Client: The target is a GTA-gp10 family protein from Sphingomonadales: MSDHPANAARGEHELKLGKTCYVLRPSYAAISAAEAKTGHSLMALLRLADASDLSLAHLGVVVAELIRAGAGKGDDLTAGVNAERIAELIFEEGMPHVMARVTICLLDAASGGRTATGEMKPVAEMAIS

The starting nanobody, numbered sequentially, is: QVQLVESGGGLVQAGGSLRLSCAASGIISRITVAGWYRQAPGKERELVAGITSKGGATYYADSVKGRFTISRDNAKNTVYLQMNSLKPEDTAVYYCAAFNSSLFLEVYWGQGTQVTVSS

Computed backbone of the complex, before any changes:
Amino acid sequence: MSDHPANAARGEHELKLGKTCYVLRPSYAAISAAEAKTGHSLMALLRLADASDLSLAHLGVVVAELIRAGAGKGDDLTAGVNAERIAELIFEEGMPHVMARVTICLLDAASGGRTATGEMKPVAEMAIS
Amino acid sequence: QVQLVESGGGLVQAGGSLRLSCAASGIISRITVAGWYRQAPGKERELVAGITSKGGATYYADSVKGRFTISRDNAKNTVYLQMNSLKPEDTAVYYCAAFNSSLFLEVYWGQGTQVTVSS
Repeated sequence: MSDHPANAARGEHELKLGKTCYVLRPSYAAISAAEAKTGHSLMALLRLADASDLSLAHLGVVVAELIRAGAGKGDDLTAGVNAERIAELIFEEGMPHVMARVTICLLDAASGGRTATGEMKPVAEMAIS
Repeated sequence: QVQLVESGGGLVQAGGSLRLSCAASGIISRITVAGWYRQAPGKERELVAGITSKGGATYYADSVKGRFTISRDNAKNTVYLQMNSLKPEDTAVYYCAAFNSSLFLEVYWGQGTQVTVSS
């Protein structure tokens, strides 16, 4: 169990897998790792997730990185989750449910409104159009 | 040209209702995944509701669950936020963000619409 509630101001979302409710955090570190490990850009991941075309293996990678970024300080178990094990939990929990939650989390990451740590930027720094 | 236009904001008494609309035009040919954000004075902007392209999967922040409903009308290329049982704490500028399904692969923001809830 993650030991802190999700903080919406940091774009954190809750996701239950098995008996554990994880915090997903779309930080730069999480997104950068997900891009590197999947070979897909953030925008491609968002498109694939929304279309339900993201593979289970890649969904597991993305979710694992988001979980690691959402781990509380000192929560080494959550910070070290394994992507393959996460993919197994996703299969058991239900791919459509998890895919939908990840899609919303990726929209939040792709919005251009967050700092590297996941905090929202002021509106004046975002493009209108 | 790319435009998301929010509308439906205004002044309302606590307990009242408002319906926000986010209509896309120009090169935003299809809204796919979209979200409503809000920012109160002196506070950080937060995602309050999100919806996927198919409309079956939604997200709500805990502070609005049971009171707000996000929905979409794909024929009108519009996303809505129905806000019921409004509280003074809901006072904020509300912004729509939408993922564009066109060739540009971008997330776009509207200009915002003010919602003010008086006690």

Consultant: Every structure and binding effect discussed here is computed, not measured.

Client: What do G35→M, Y59→V and S101→D do? In the binder, G35 in CDR1 grazes target L107, Y59 in CDR2 rests against target H13 and I104, and S101 in CDR3 brushes target R47.

Consultant: Computed binding goes up, and this becomes the parent sequence. M35 reaches target L107 and D108, V59 sits against A100, R101 and I104, and D101 forms a salt bridge with R47. Fuller helix packing and charge pairing may both contribute.

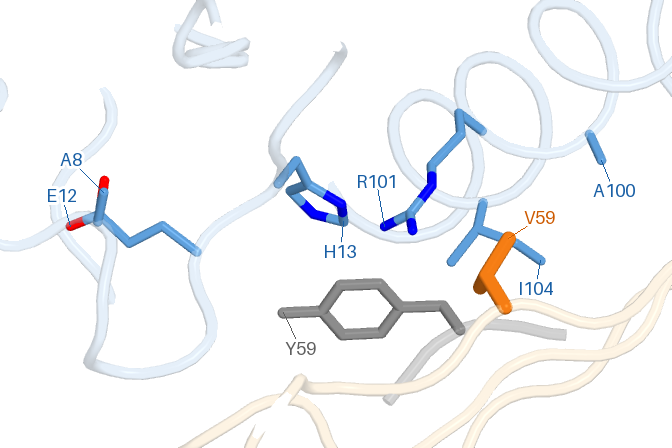
Y59→V near target H13, A100, R101 and I104, with the old side chain gray, the new one orange and target residues blue. These views use one predicted model apiece and draw its polar contacts as dashes; the discussion ignores those that don't recur across predictions.

Client: Next come V33→P in CDR1, and F99→L and L105→D in CDR3. V33 contacts target D50, T103 and L107, F99 meets L46, and L105 lightly touches M43 and R47.

Consultant: The variant ranks better, so all three are kept. P33 and L99 preserve those contacts, while D105 adds a salt bridge to target R47. That is the clearest new interaction, though its contribution is not isolated.

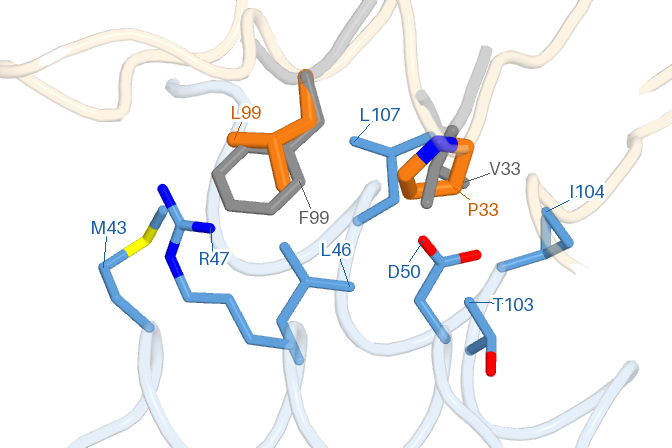
V33→P and F99→L near target L46, D50, T103 and L107.

Client: What about M35→G with K54→Q? M35 lies against target I104, L107 and D108, and K54 in CDR2 against A51.

Consultant: Predicted affinity is about the same, and the parent stays. G35 only grazes target L107, Q54 has no lasting partner, and binder Y37 loses its hydrogen bond to target D108. These losses cost surprisingly little.

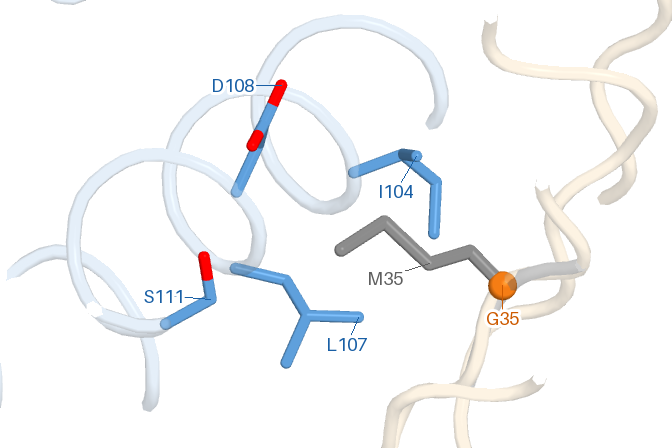
M35→G near target I104, L107 and D108.

Client: And A98→F with D105→E, both in CDR3? A98 skims target L107, while D105 packs and pairs with R47.

Consultant: The predicted effect is negative. F98 gains no packing, and E105 keeps the salt bridge but loses close packing on target R47. The shorter acid may fit better, or the added ring may be awkward.

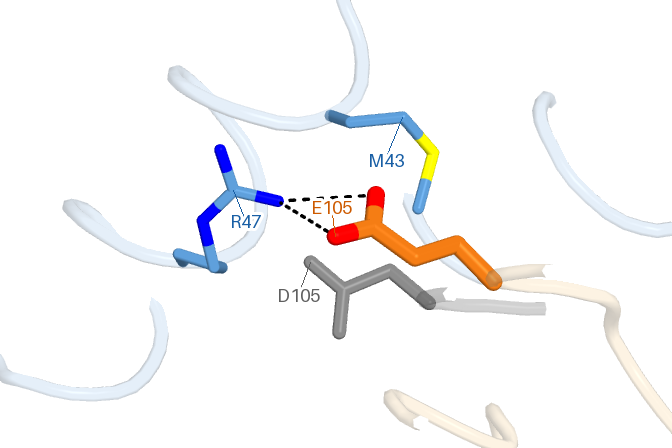
D105→E beside target M43 and R47.

Client: Suppose D105→E comes with D101→S and S102→L? Both aspartates pair with target R47, which S102 just brushes.

Consultant: That is inferior by the score. Neither S101 nor L102 holds a target contact, leaving E105 with the salt bridge. Weaker engagement of target R47 is a plausible cause.

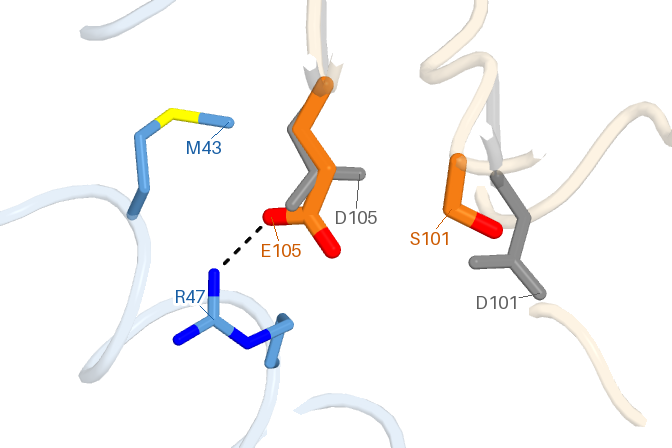
D105→E and D101→S beside target M43 and R47.

Client: How do V59→Y, S102→G and F104→S fare? V59 contacts target A100, R101 and I104. In CDR3, S102 grazes target R47 and F104 has no regular partner.

Consultant: Computed binding goes down, despite a new hydrogen bond from the S104 backbone to target R47, which G102 still grazes. Y59 touches target H13 and I104 but gives up A100 and R101, suggesting that valine fits this helix better.

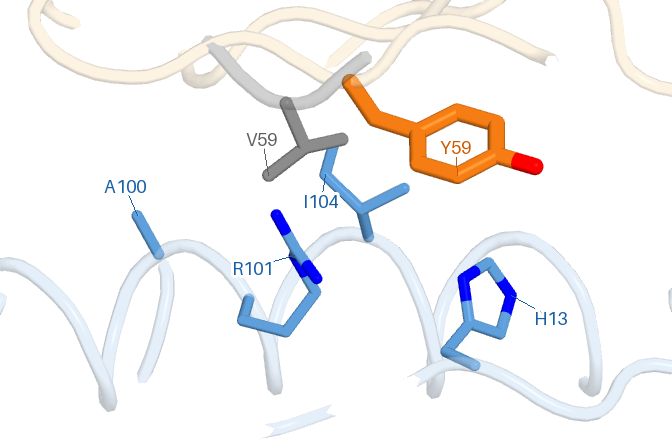
V59→Y near target H13, A100, R101 and I104.

Client: What happens with D105→Y and V107→I? D105 is paired with target R47, and V107 in CDR3 rests on target L107, A110 and S111.

Consultant: Predicted affinity decreases. I107 keeps the same neighbors, whereas Y105 lies against target R47 without a salt bridge. The missing charge is the likelier explanation.

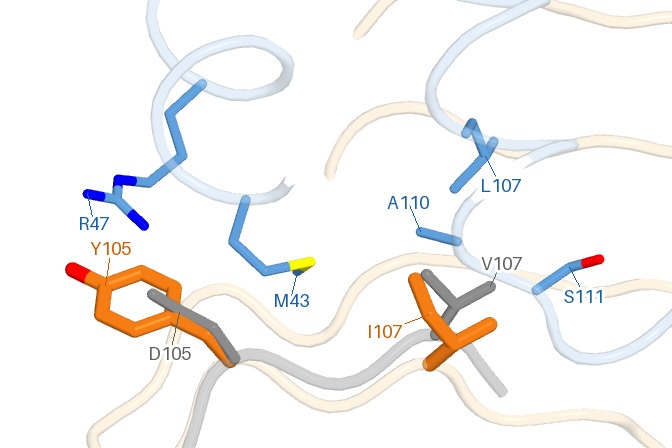
V107→I and D105→Y near target R47, L107, A110 and S111.

Client: Consider A57→V, V59→L and V107→Y. A57 in CDR2 skims target A100, V59 contacts A100, R101 and I104, and V107 contacts L107, A110 and S111.

Consultant: This variant ranks far worse. V57 now meets target A100, L59 loses it, and Y107 adds a hydrogen bond to the target L107 backbone. All three side chains grow, so crowding is possible, but the contacts do not single out a cause.

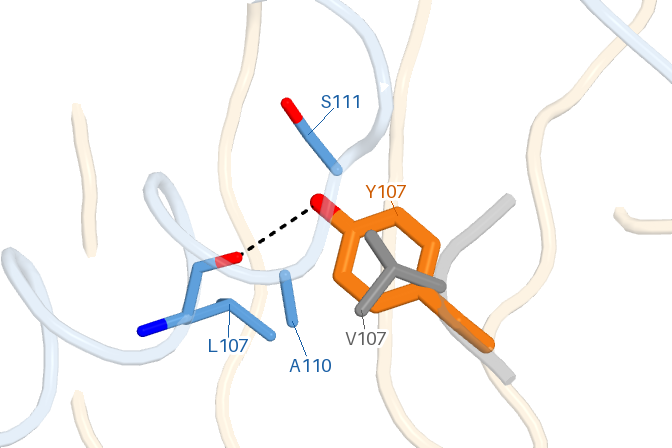
V107→Y against target L107, A110 and S111.

Client: What of M35→Y and L99→W? M35 spans target I104, L107 and D108, and L99 touches L46.

Consultant: Computed binding goes down sharply. Y35 keeps those partners and W99 adds target M43, L107 and A110, but binder D105 loses its packing on target R47. Two large rings may overfill the space along the helices.

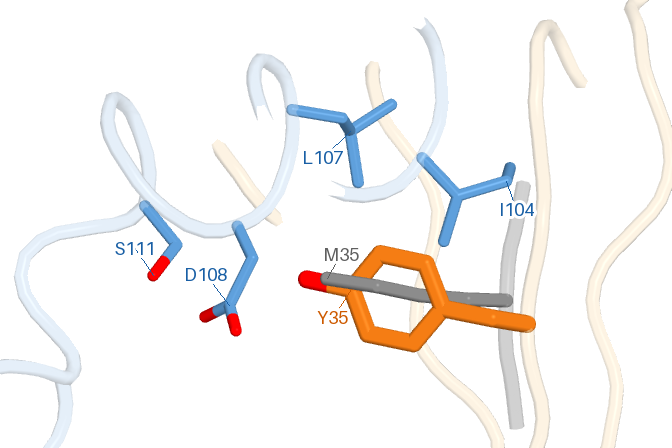
M35→Y near target I104, L107 and D108.

Client: And G50→L with T52→L, in CDR2? G50 grazes target I104, and T52 sits on A100 and T103.

Consultant: The predicted effect is strongly negative. L50 presses on target I104 and L52 adds M99, but the binder shifts, and its M35 loses target I104 and D108. There seems to be too little room for both leucines.

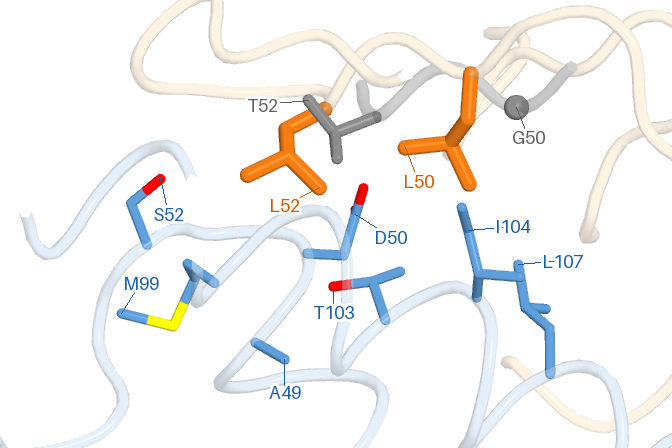
T52→L and G50→L near target M99, T103 and I104.

Client: How about K54→Q with N100→V? K54 touches target A51, while N100 in CDR3 has no persistent contact.

Consultant: This is superior by the score and becomes the parent sequence. Q54 still touches target A51 and V100 stays free of the target, so the contacts do not explain the gain. An effect on loop shape is conceivable.

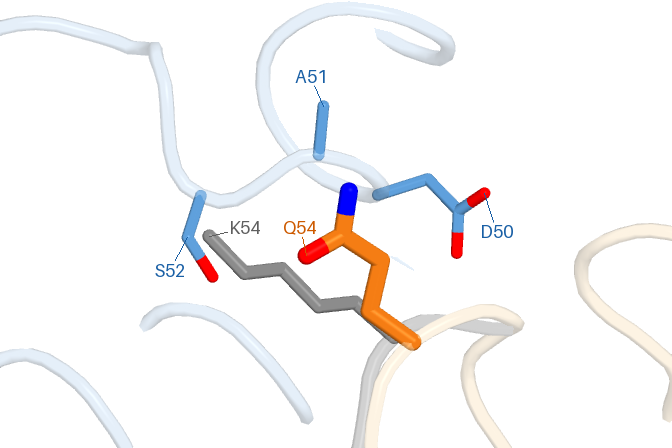
K54→Q near target D50, A51 and S52.

Client: What if M35→G is paired with V59→Y? M35 covers target I104, L107 and D108, and V59 covers A100, R101 and I104.

Consultant: Predicted affinity decreases. G35 only skims target L107, and Y59 retains just R101. Both positions let go of target I104, which probably matters.

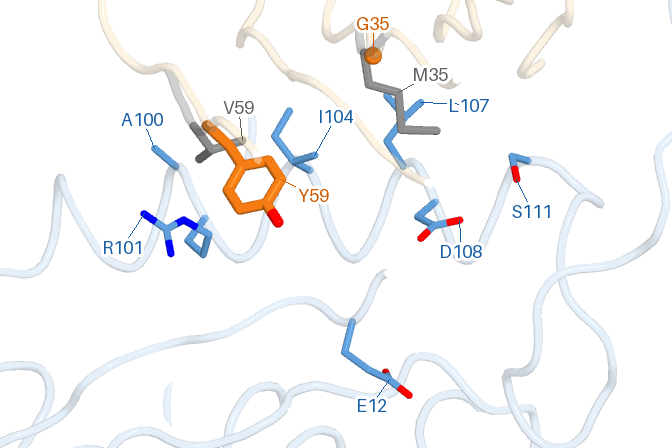
V59→Y and M35→G near target A100, R101, I104 and L107.

Client: And M35→G with Q54→R and D101→S? M35 has those same partners, Q54 touches target A51, and D101 has no stable contact in this parent.

Consultant: Computed binding is essentially unchanged, so the parent stays. G35 loses its packing, and neither R54 nor S101 holds a contact. M35 and D101 appear dispensable here, unless the mutations offset one another.

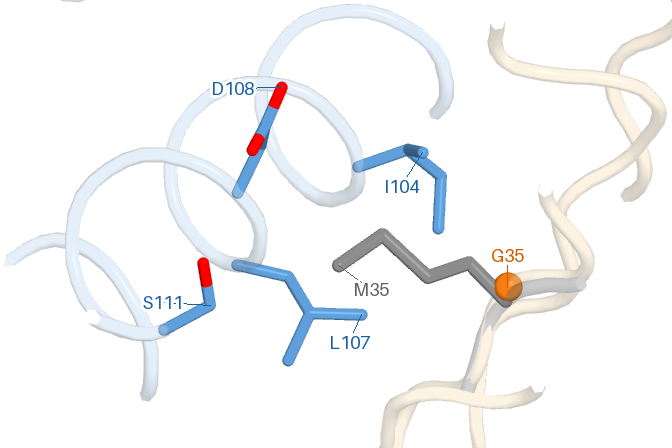
M35→G near target I104, L107, D108 and S111.

Client: What do T32→G in CDR1 and G55→N in CDR2 do? T32 brushes target D50, and G55 has no regular partner.

Consultant: Predicted affinity increases, and both are carried forward. G32 makes no steady contact, while N55 hydrogen bonds to target S52. An amide suits that loop hydroxyl, although the glycine could also help by altering CDR1.

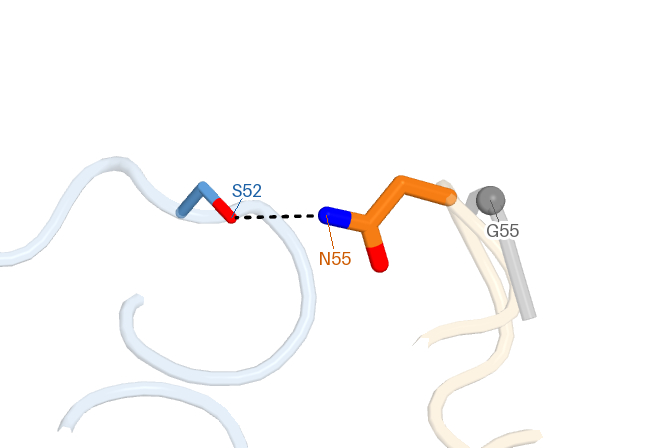
G55→N beside target S52.

Client: How do M35→G and V59→Y behave on this parent? M35 still contacts target I104, L107 and D108, and V59 contacts A100, R101 and I104.

Consultant: The pair ranks worse. Both again release target I104, and the binder Y60 backbone loses its hydrogen bond to target R101. Every variant with V59→Y falls behind, while M35→G is tolerated elsewhere, so the tyrosine is the stronger suspect.

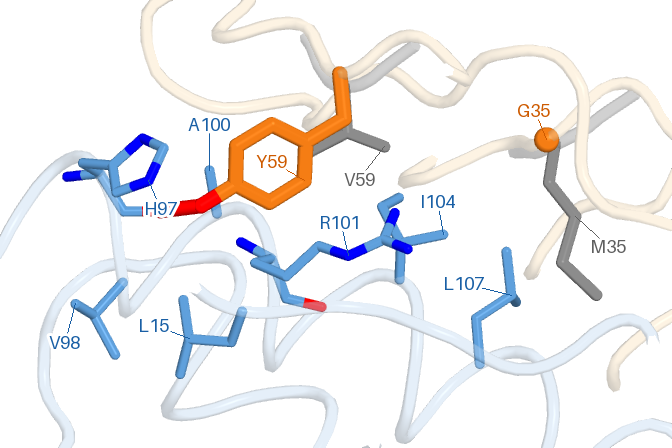
V59→Y and M35→G near target A100, R101, I104 and L107.

Client: What about G50→L, I51→N and T52→G in CDR2? G50 and I51 graze target I104, and T52 rests on A100 and T103.

Consultant: The variant is far inferior by the score. L50 presses on target T103 and I104, N51 has no steady contact, and G52 only brushes D50. Binder V59 also loses target A100. Both variants with L50 drop steeply, suggesting a need for glycine, but both replace T52 too.

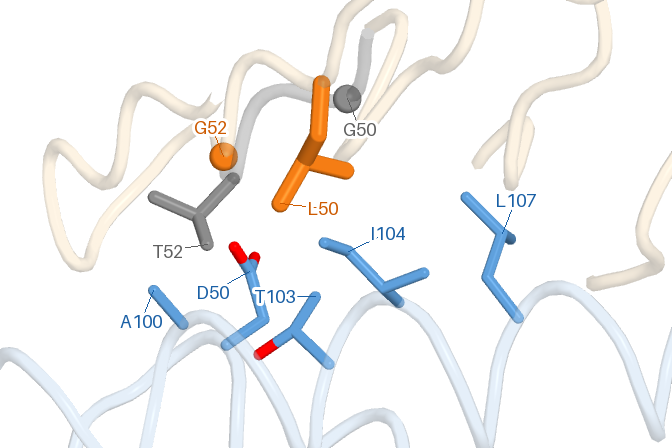
G50→L and T52→G near target D50, A100, T103 and I104.

Client: Which design comes out best?

Consultant: The parent sequence that gained T32→G and G55→N. It also carries V33→P, G35→M, K54→Q, Y59→V, F99→L, N100→V, S101→D and L105→D, and ranks far better than the start, with a confidently predicted interface.

Its sequence is: QVQLVESGGGLVQAGGSLRLSCAASGIISRIGPAMWYRQAPGKERELVAGITSQNGATVYADSVKGRFTISRDNAKNTVYLQMNSLKPEDTAVYYCAALVDSLFDEVYWGQGTQVTVSS

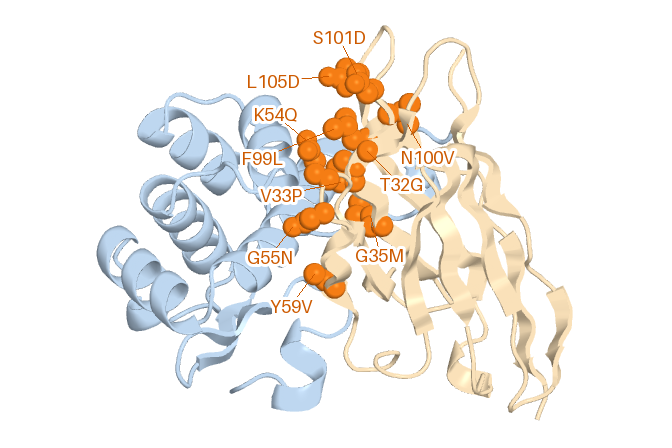
The whole final complex, with the target pale blue, the binder pale orange and side chains that differ from the start as orange spheres.

Client: So what does this target want from a binder?

Consultant: The predictions favor modestly sized side chains along the target helix from A100 to S111: binder T52, V59 and V107, with M35 adding packing that seems less essential. Binder L99 covers target L46.

On the polar side, they favor aspartate at binder 105 for target R47, with S53 and N55 hydrogen bonding to target D50 and S52. The framework takes part too: binder Y37 bonds to target D108, R45 lies against M120, and W109 meets S111, M126 and I128.

They disfavor variants with tyrosine at binder 59, glutamate or tyrosine at 105, and especially those replacing G50 and T52 or placing large rings at 35 and 99, or at 107. Since the mutations come in groups, these preferences are inferences, but extra bulk repeatedly adds contacts while predicted affinity decreases.